Scientist: The surface this antibody Fv covers runs along a strand of an Actinomycetota antibiotic biosynthesis monooxygenase and spreads onto nearby loops and helices.

The target is: MILEHAWLTVIEGREAEFESAMAKAFAIIESAPGCHGAEVRRVVESLNYVLIVKWDSVKAHMEGFRTSPLFEEWRAATHHFYSEKPYVIHYSEPIAR

The starting binder is: VH: QVQLQESGPGLVKPSETLSLTCTVSGFTSIIANDHWVRQAPGKGLEWLGVISVSGEPDYNTPFTSRLTISVDTSKNQFSLKLSSVTAADTAVYYCARQPLLGGPHWGQGTLVTVSS VL: EIVLTQSPDFQSVTPKEKVTITCRASQSLDNRLHWYQQKPDQSPKLLIKHVKKLESGIPSRFSGSGSGTDFTLTINSLEAEDAATYYCQQSSDESDTFGQGTKLEIK

Computed backbone of the complex, before any changes:
Amino acid sequence: MILEHAWLTVIEGREAEFESAMAKAFAIIESAPGCHGAEVRRVVESLNYVLIVKWDSVKAHMEGFRTSPLFEEWRAATHHFYSEKPYVIHYSEPIAR
Amino acid sequence: QVQLQESGPGLVKPSETLSLTCTVSGFTSIIANDHWVRQAPGKGLEWLGVISVSGEPDYNTPFTSRLTISVDTSKNQFSLKLSSVTAADTAVYYCARQPLLGGPHWGQGTLVTVSS
Amino acid sequence: EIVLTQSPDFQSVTPKEKVTITCRASQSLDNRLHWYQQKPDQSPKLLIKHVKKLESGIPSRFSGSGSGTDFTLTINSLEAEDAATYYCQQSSDESDTFGQGTKLEIK
């Protein structure tokens, strides 16, 4: 499993509205094939947010979800709150101890 | 500091594929969104598309069937391919990088002529 | 698709004057409207991000205002080096679009 990490910049003044909308929108992305959960956290040091999603693989995210009708529904529910395109990277499994 | 340079053929035949590469130097951050913008002679700016460092593209609607943007993080490069070109695709092509922190960095632009 | 319409297309201006350029969007943008300057044979340069946030290194004579669908770039006390073409740009989640441009020339 891999993690998606999206850095989100929300339109100033729309933070509470975004949080309410995101709470309803998780059902969309969590229904995607290969998704094992999603969460959004506010950055402690700033007014930004991070979206963290567990995927089976980068392909499940990039080729599965992003090309599906679920992505269009997800985008319609969430992306109008962003003041710029999210910054997206992927993390591996945890490094062995 | 950060410099972007477009490279590729300056002349492309109609119906062929226009291919450009943007090479980024002086900047090591991998968290950015990379854009292609063009400008036909004497005309305004036209946004073509964007790609994240993870390879997530978004394309301007008229170009979705002809345009591919890709990224190669090992070479600090991102690329554009525009298929089935016509004279209407003659333009100066700009690459730009919008990092997570700071303002955008633009290349100098490269003229691509589609000769009929 | 979001269309941006600028006014005027062209303006001949005198140094020290106040100049106003408008941008009208076909849909509400909230704060997703930005302003670029382009001088002849140069790449575009970002002046203002998110309606009114001046970029680092940009002179304070530039300012932006507006909301929703109507936006304005103002140059207080124009300088000769401000002769350029100005573009508004929107940053929706699906695309970025530019206005058609406003060319400023010095009398």
């Amino acid at each position: 499993m891999i993690l998606e990490h999206a850095w989100l910049t929300v339109i100033e003044g729309r933070e509470a509205e975004f949080e309410s909308a995101m709470a309803k929108a998780f059902a969309i992305i969590e229904s995607a094939p290969g998704c094992h959960g999603a969460e959004v956290r506010r950055v402690v040091e700033s007014l930004n947010y991070v979206l963290i999603v567990k995927w089976d693989s980068v392909k499940a995210h990039m080729e599965g979800f992003r090309t599906s009708p679920l992505f269009e529904e997800w985008r319609a529910a969430t992306h109008h709150f962003y003041s710029e395109k999210p910054y997206v990277i992927h993390y591996s499994e945890p490094i062995a101890r | 500091q950060v410099q972007l340079q477009e490279s590729g053929p300056g002349l492309v035949k109609p119906s062929e594929t226009l291919s450009l590469t943007c090479t980024v130097s002086g900047f090591t951050s991998i968290i950015a969104n990379d854009h292609w913008v063009r400008q036909a002679p004497g005309k305004g700016l036209e946004w073509l598309g964007v790609i994240s460092v993870s390879g997530e593209p978004d394309y301007n609607t008229p170009f979705t069937s002809r345009l591919t943007i890709s990224v190669d993080t090992s070479k600090n490069q991102f690329s554009l391919k525009l298929s089935s070109v016509t004279a209407a695709d003659t333009a100066v092509y700009y690459c730009a990088r919008q990092p997570l922190l700071g303002g955008p960095h633009w290349g100098q632009g490269t003229l691509v002529t589609v000769s009929s | 698709e979001i269309v941006l319409t600028q006014s005027p297309d062209f303006q001949s201006v005198t140094p020290k004057e106040k100049v106003t350029i408008t941008c009208r969007a076909s849909q509400s943008l909230d704060n997703r409207l930005h302003w670029y300057q382009q001088k002849p044979d140069q790449s575009p340069k970002l002046l203002i991000k998110h309606v009114k946030k001046l970029e680092s290194g940009i002179p304070s004579r530039f300012s932006g205002s507006g909301s929703g669908t109507d936006f304005t770039l103002t140059i207080n006390s124009l300088e000769a080096e401000d002769a350029a073409t100005y573009y508004c740009q929107q940053s929706s989640d699906e695309s970025d679009t530019f206005g058609q441009g406003t060319k400023l020339e010095i009398k």

Colleague: No experiments stand behind these structures or outcomes; all are predictions. Numbering is sequential along each chain. Binder residues carry VH or VL, and the rest are the target's.

Scientist: The first candidate changes VH Ser54 to Ile and VL Asp30 to Glu. The serine hydrogen-bonds to Val88's backbone; the aspartate touches Ile11 and pairs with Arg14. Is binding unaffected?

Colleague: No, predicted binding rises, making this the current lead. Isoleucine lies against Met62, Val88, Ile89 and His90, while glutamate keeps both contacts and adds packing against Arg14. Covering that largely hydrophobic patch plausibly helps, though either substitution could contribute.

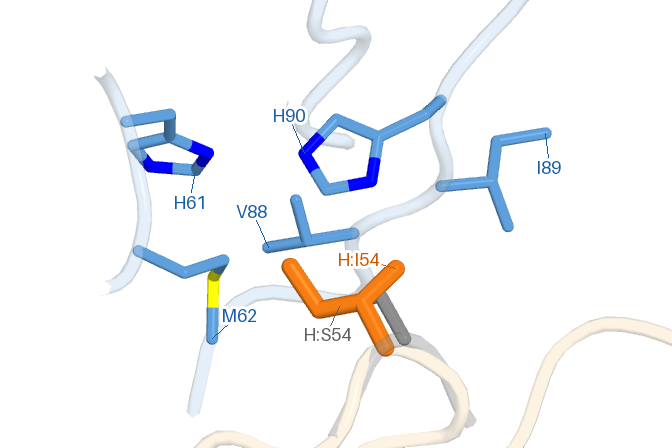
VH Ser54 to Ile near Met62 and Val88, with the old side chain gray, the new orange and target residues blue. The close-ups each come from a single predicted structure, whose polar contacts are dashed; a bond that most other predictions lack is treated as absent in the text.

Scientist: How would you tag VH Ile54 to Gln, on that four-residue patch: better, worse or tie?

Colleague: Far worse, as predicted. Glutamine bonds to Val88's backbone but loses Ile89, and VH Asn33 loses its bond to Pro86. Nonpolar packing seems worth more here than a hydrogen bond.

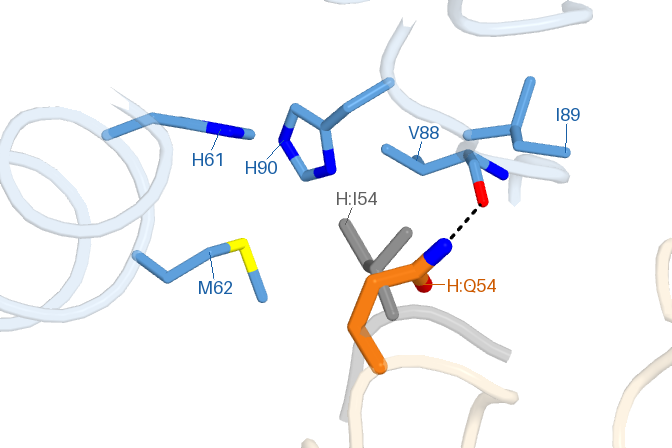
VH Ile54 to Gln near Val88 and Ile89.

Scientist: VH Val50 touches Lys85, and VL Lys49 pairs with Glu84. Could VH Val50 to Glu with VL Lys49 to Arg weaken the interaction?

Colleague: Yes, it is expected to weaken greatly. Glutamate touches Lys85 without forming a salt bridge, arginine only grazes Glu84, and VH Asn33 loses both its backbone bonds. Those polar losses may explain it.

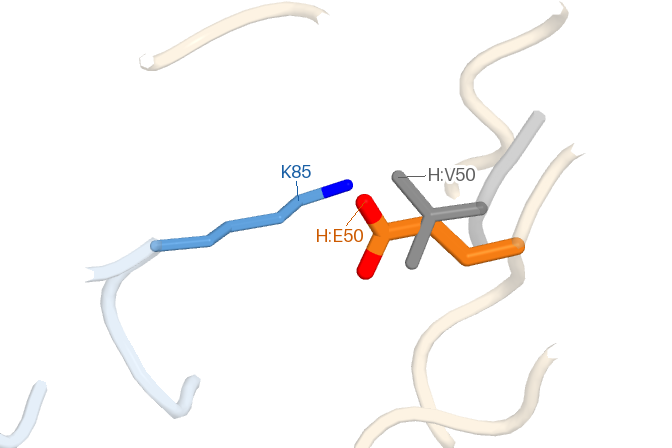
VH Val50 to Glu beside Lys85.

Scientist: VH Ile54 covers its patch, and VH Pro99 bonds through its backbone to Tyr87. Does VH Ile54 to Thr with VH Pro99 to Tyr strengthen the hold?

Colleague: No, modelled binding gets weaker. Both positions keep their contacts, but VH Asn33 loses its bond to Lys85. The smaller, more polar threonine may suit the patch less.

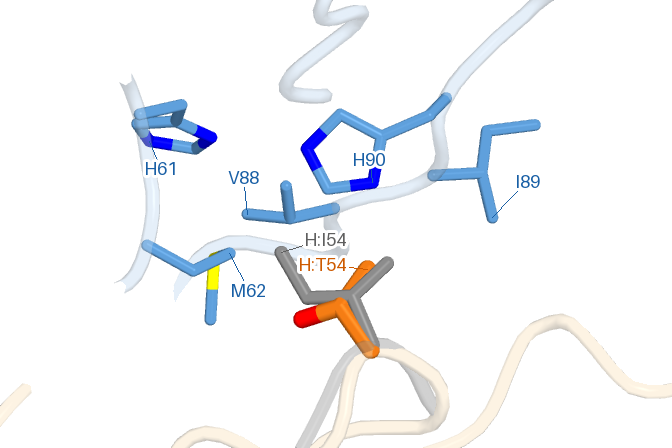
VH Ile54 to Thr near Met62 and Val88.

Scientist: VH Ile31 touches Tyr87 and Ile89; VH Asp58 pairs with Arg66, Arg75 and Lys85. Does VH Ile31 to Phe with VH Asp58 to Gln bind better?

Colleague: No, it is predicted to bind worse. Phenylalanine trades Tyr87 for His5, and neutral glutamine gives up the salt bridges, a likely cost beside so much positive charge.

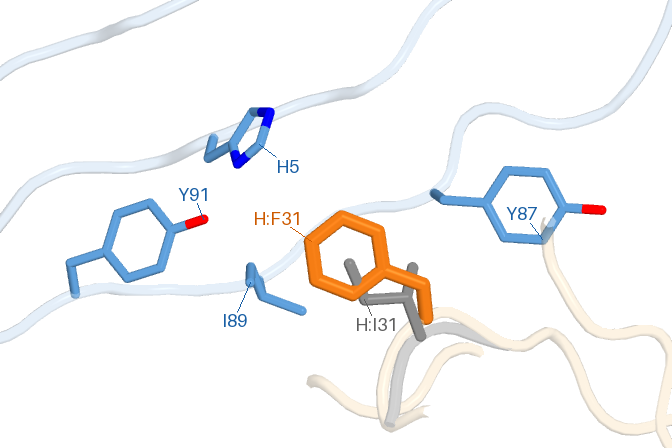
VH Ile31 to Phe near His5, Tyr87 and Ile89.

Scientist: What do you predict for VH Asn33 to Phe with VH Pro99 to Phe? The asparagine bonds to the backbone of Lys85 and Pro86, the proline to Tyr87.

Colleague: Complex formation is predicted to be disfavoured. The Tyr87 bond survives. VH Phe33 rests against Lys85, Pro86 and Tyr87, but its ring cannot replace the amide's hydrogen bonds, which probably matters.

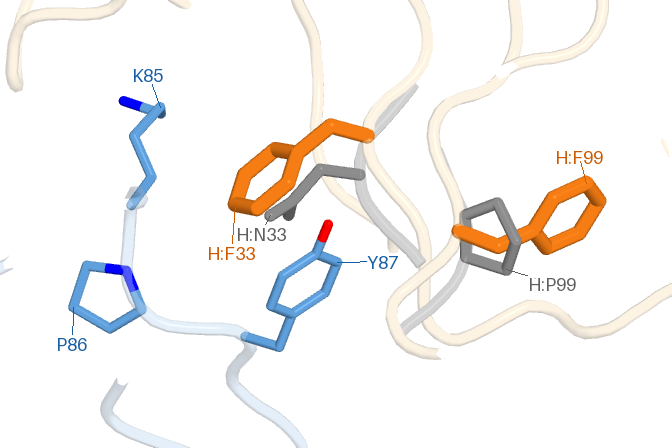
VH Asn33 to Phe and VH Pro99 to Phe near Lys85, Pro86 and Tyr87.

Scientist: Is it true that VH Pro99 to Val alone, at that Tyr87 contact, leaves binding unaffected?

Colleague: Yes, essentially, in the prediction, so the current lead stays. Valine makes the same bond, presumably because it needs only the backbone.

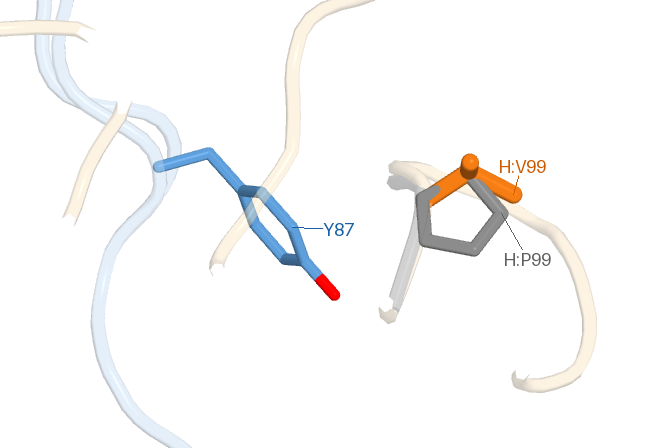
VH Pro99 to Val beside Tyr87.

Scientist: Next come VH Asp58 to Gln, at the basic cluster, and VH Gln98 to Leu, where glutamine just brushes Tyr87. Better, worse or tie?

Colleague: Far worse, by prediction. No reliable bound arrangement emerges, so there are no contacts to interpret, though the lost charge is a suspect.

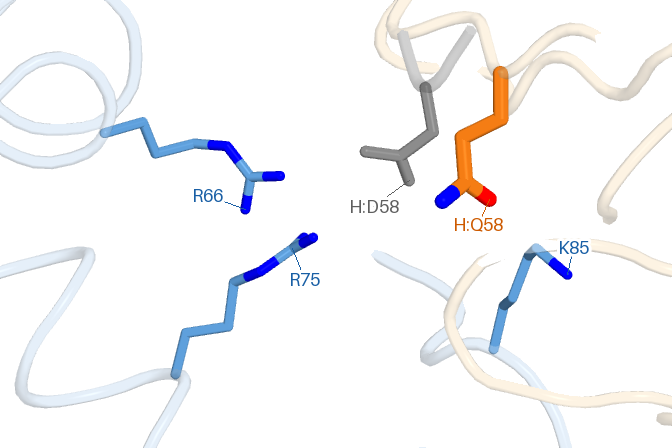
VH Asp58 to Gln with Arg66, Arg75 and Lys85.

Scientist: Could VH Ile31 to Tyr with VH Gln98 to Trp weaken binding? The isoleucine touches Tyr87 and Ile89; the glutamine hardly reaches Tyr87.

Colleague: Yes, computed binding falls sharply. Tyrosine meets Trp7 and Ile89 and bonds to Tyr91, but leaves Tyr87, while tryptophan gains nothing. The rings may be too bulky, though the contacts don't settle that.

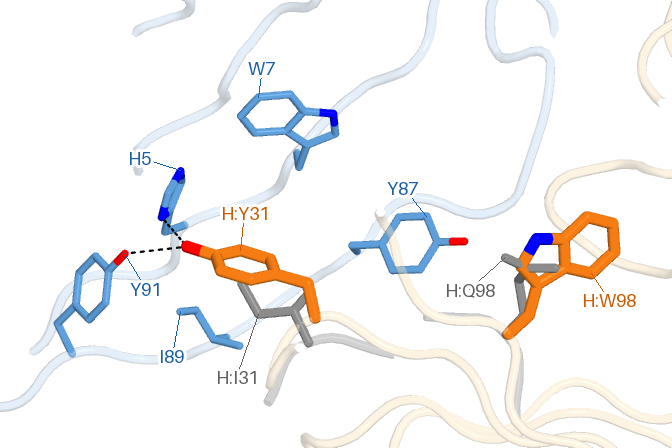
VH Ile31 to Tyr and VH Gln98 to Trp near Trp7, Tyr87 and Tyr91.

Scientist: Does VH Asn33 to Gln with VH Gln98 to Lys tighten the hold? The old residues respectively bond to Lys85 and Pro86 and skim Tyr87.

Colleague: No, predicted binding stays roughly level, and neither is kept. VH Gln33 preserves the backbone bonds, while lysine pairs with Glu84 and bonds through its backbone to Tyr87. The added contacts bring no evident benefit.

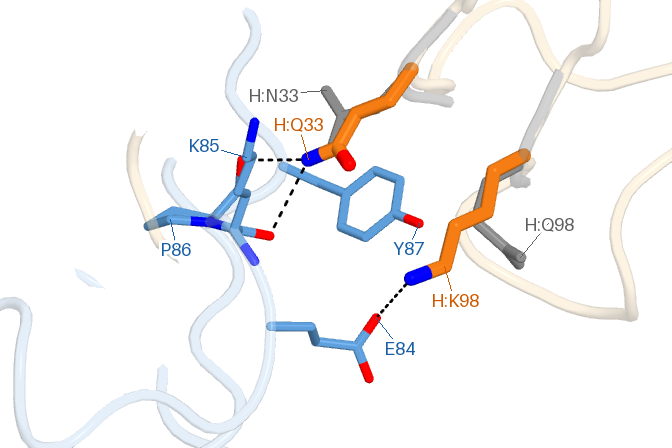
VH Asn33 to Gln and VH Gln98 to Lys near Glu84, Lys85 and Tyr87.

Scientist: Quick question: does VH Asp58 to Tyr improve on the salt bridges to Arg66, Arg75 and Lys85?

Colleague: No, modelled binding is worse. Tyrosine offers only a hydrogen bond to Arg66, and VH Asn33 loses Lys85. Although VL Asp96 picks up that lysine, this lone substitution suggests the original acid matters.

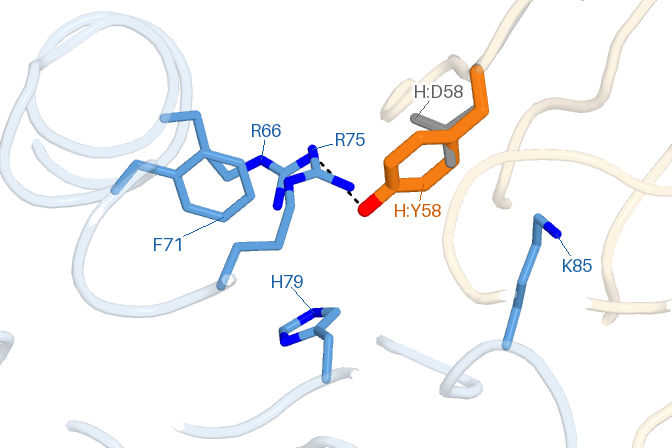
VH Asp58 to Tyr near Arg66, Arg75 and Lys85.

Scientist: What happens with VH Asn33 to Trp and VH Ile54 to Met, replacing the amide at Lys85 and Pro86 and the branched side chain on the Val88 patch?

Colleague: Complex formation is predicted to be strongly disfavoured. The binder cannot be placed with confidence, so blaming bulk or lost hydrogen bonds is conjecture.

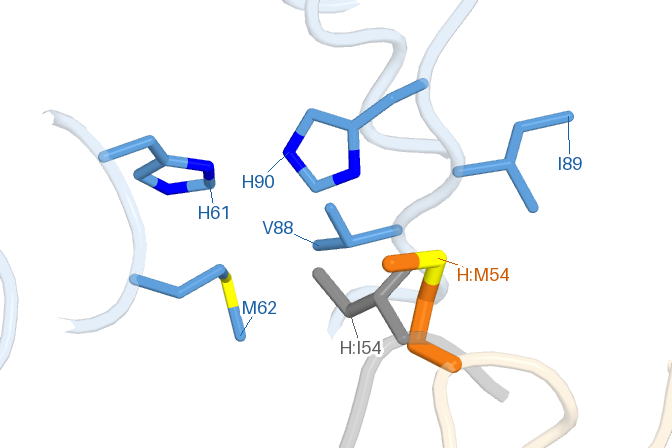
VH Ile54 to Met with Met62, Val88 and His90.

Scientist: VH Glu56 touches Met62 and pairs with Arg66. Would VH Glu56 to Asp leave binding unchanged?

Colleague: No, predicted binding rises, and this becomes the current lead. Aspartate leaves Met62, keeps Arg66, and adds a salt bridge and a backbone hydrogen bond to Lys85. The shorter acid apparently positions its charge better.

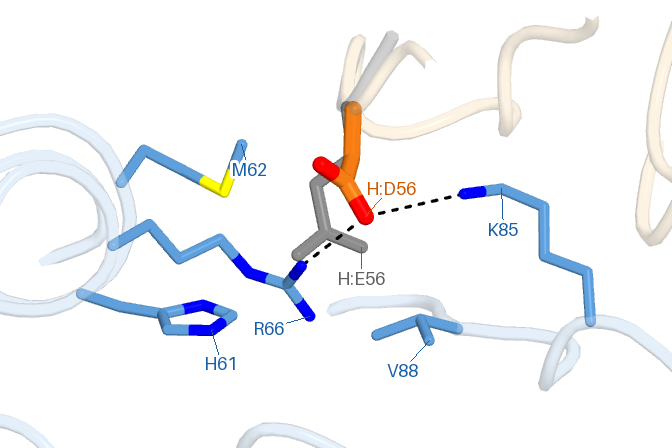
VH Glu56 to Asp near Met62, Arg66 and Lys85.

Scientist: How would you tag VH Asn33 to Gln with VL Asn31 to Asp? The first asparagine bonds to Lys85 and Pro86; the second only skirts Ile11, Glu12 and Ser83.

Colleague: Better, as computed, and both join the current lead. Glutamine keeps the backbone bonds, while aspartate settles against Ile11 and hydrogen-bonds to Ser83. That closer fit may explain the gain, but neither substitution appears alone.

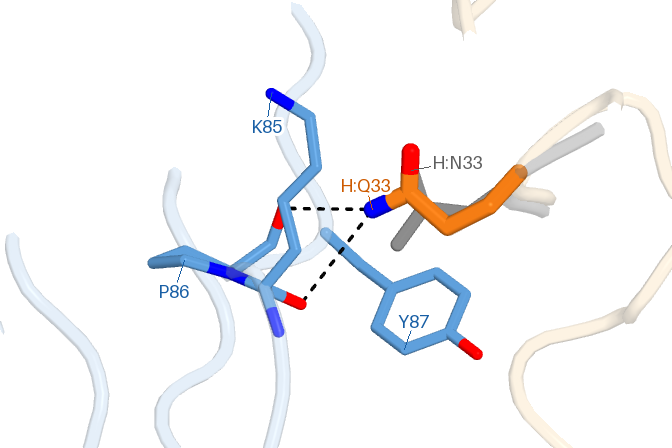
VH Asn33 to Gln near Lys85, Pro86 and Tyr87.

Scientist: Could VH Val50 to Tyr, at the Lys85 contact, with VH Ile54 to Val, on the hydrophobic patch, weaken the interaction?

Colleague: Yes, a large drop is predicted. Both keep their partners, but VH Gln33 loses its packing against Lys85 and VH Asp56 its salt bridge there. Tyrosine may crowd that lysine.

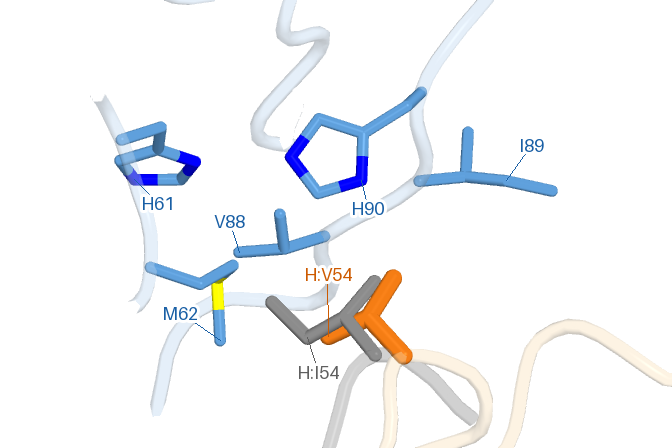
VH Ile54 to Val near Met62, Val88 and Ile89.

Scientist: VH Leu100 rests on Trp7 and Tyr87; VL Glu30 touches Ile11 and pairs with Arg14. Does VH Leu100 to Asp with VL Glu30 to Leu strengthen binding?

Colleague: No, expected binding is far weaker. Aspartate keeps only Tyr87, and leucine only Ile11. Putting charge against aromatic rings and removing it beside an arginine could both hurt.

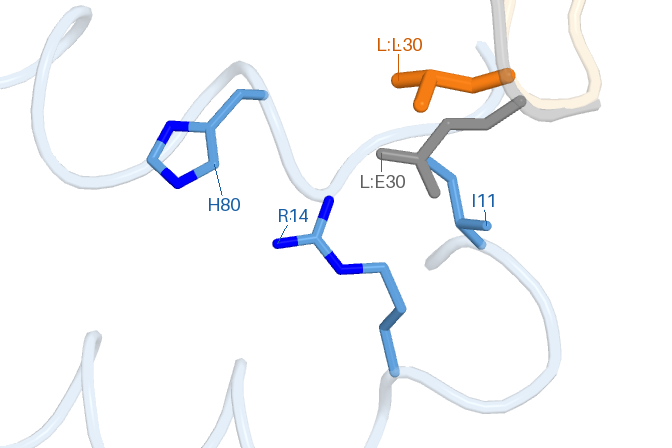
VL Glu30 to Leu near Ile11 and Arg14.

Scientist: Does VH Ile54 to Met with VH Asp58 to Gln bind better? The isoleucine covers its patch, and the aspartate now pairs with Arg75 and Lys85.

Colleague: No, it is predicted to bind far worse. Methionine misses Ile89, glutamine loses both salt bridges, and VH Asp56 no longer pairs with Lys85. Packing and charge probably both suffer.

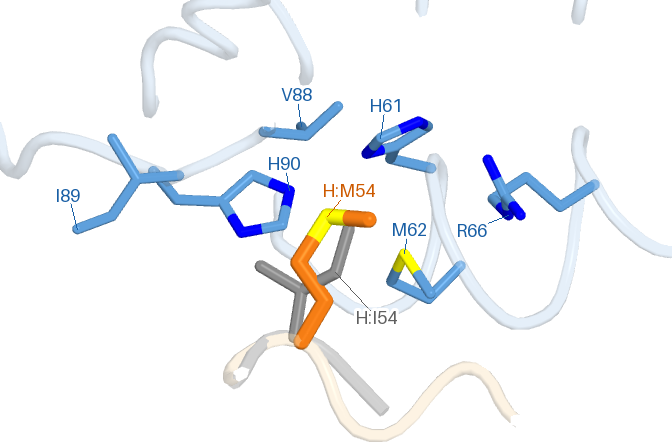
VH Ile54 to Met near Val88, Ile89 and His90.

Scientist: VH Asp56 pairs with Lys85; VL Asp93 pairs with Arg75 and touches His79. What follows from VH Asp56 to Tyr with VL Asp93 to His?

Colleague: Complex formation is predicted to be heavily disfavoured. Tyrosine lies against Met62 and Arg66, and histidine makes a backbone bond to Lys85, apparently poor compensation for the lost salt bridges.

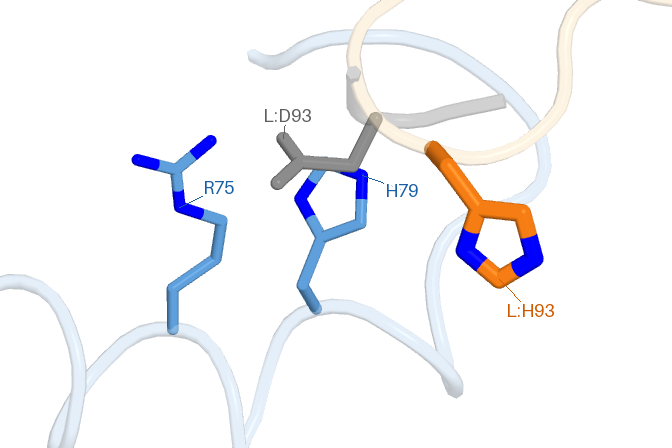
VL Asp93 to His near Arg75 and His79.

Scientist: Which design comes out best overall?

Colleague: The current lead, carrying VH Asn33 to Gln, VH Ser54 to Ile, VH Glu56 to Asp, VL Asp30 to Glu and VL Asn31 to Asp. It is predicted to bind far better than the start, with a confidently modelled interface.

Its sequence is: VH: QVQLQESGPGLVKPSETLSLTCTVSGFTSIIAQDHWVRQAPGKGLEWLGVISVIGDPDYNTPFTSRLTISVDTSKNQFSLKLSSVTAADTAVYYCARQPLLGGPHWGQGTLVTVSS VL: EIVLTQSPDFQSVTPKEKVTITCRASQSLEDRLHWYQQKPDQSPKLLIKHVKKLESGIPSRFSGSGSGTDFTLTINSLEAEDAATYYCQQSSDESDTFGQGTKLEIK

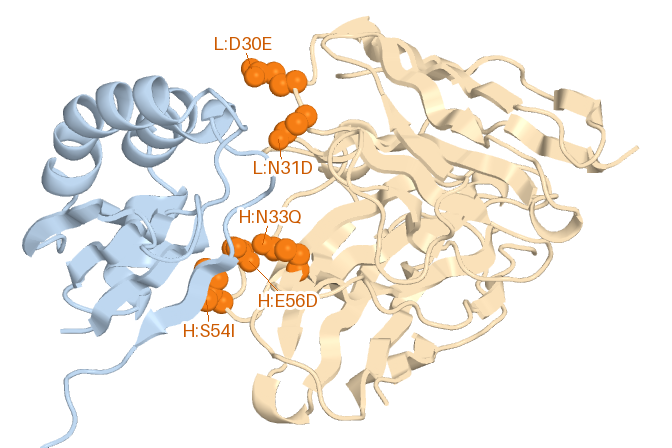
The final complex, with the target pale blue, the binder pale orange and the substituted side chains as orange spheres.

Scientist: So what does this target want from a binder?

Colleague: The predictions favour aliphatic packing along the strands: VH Ile54 on Met62, Val88, Ile89 and His90, VH Ile31 on Tyr87 and Ile89, and VH Leu100 on Trp7 and Tyr87. They also favour an amide at VH position 33, bonding to the backbone of Lys85 and Pro86.

Around that core they favour acids: VH Asp56, VH Asp58 and VL Asp93 facing Lys85 and Arg75, VL Glu30 facing Arg14, and VL Asp31 bonding to Ser83. VL Lys49 complements Glu84, and VH position 99 tolerates valine.

They argue against neutralising the salt-bridging acids, making VH position 54 polar, or putting aromatic rings at VH positions 31, 33 and 50, although the evidence on those rings comes entirely from paired substitutions.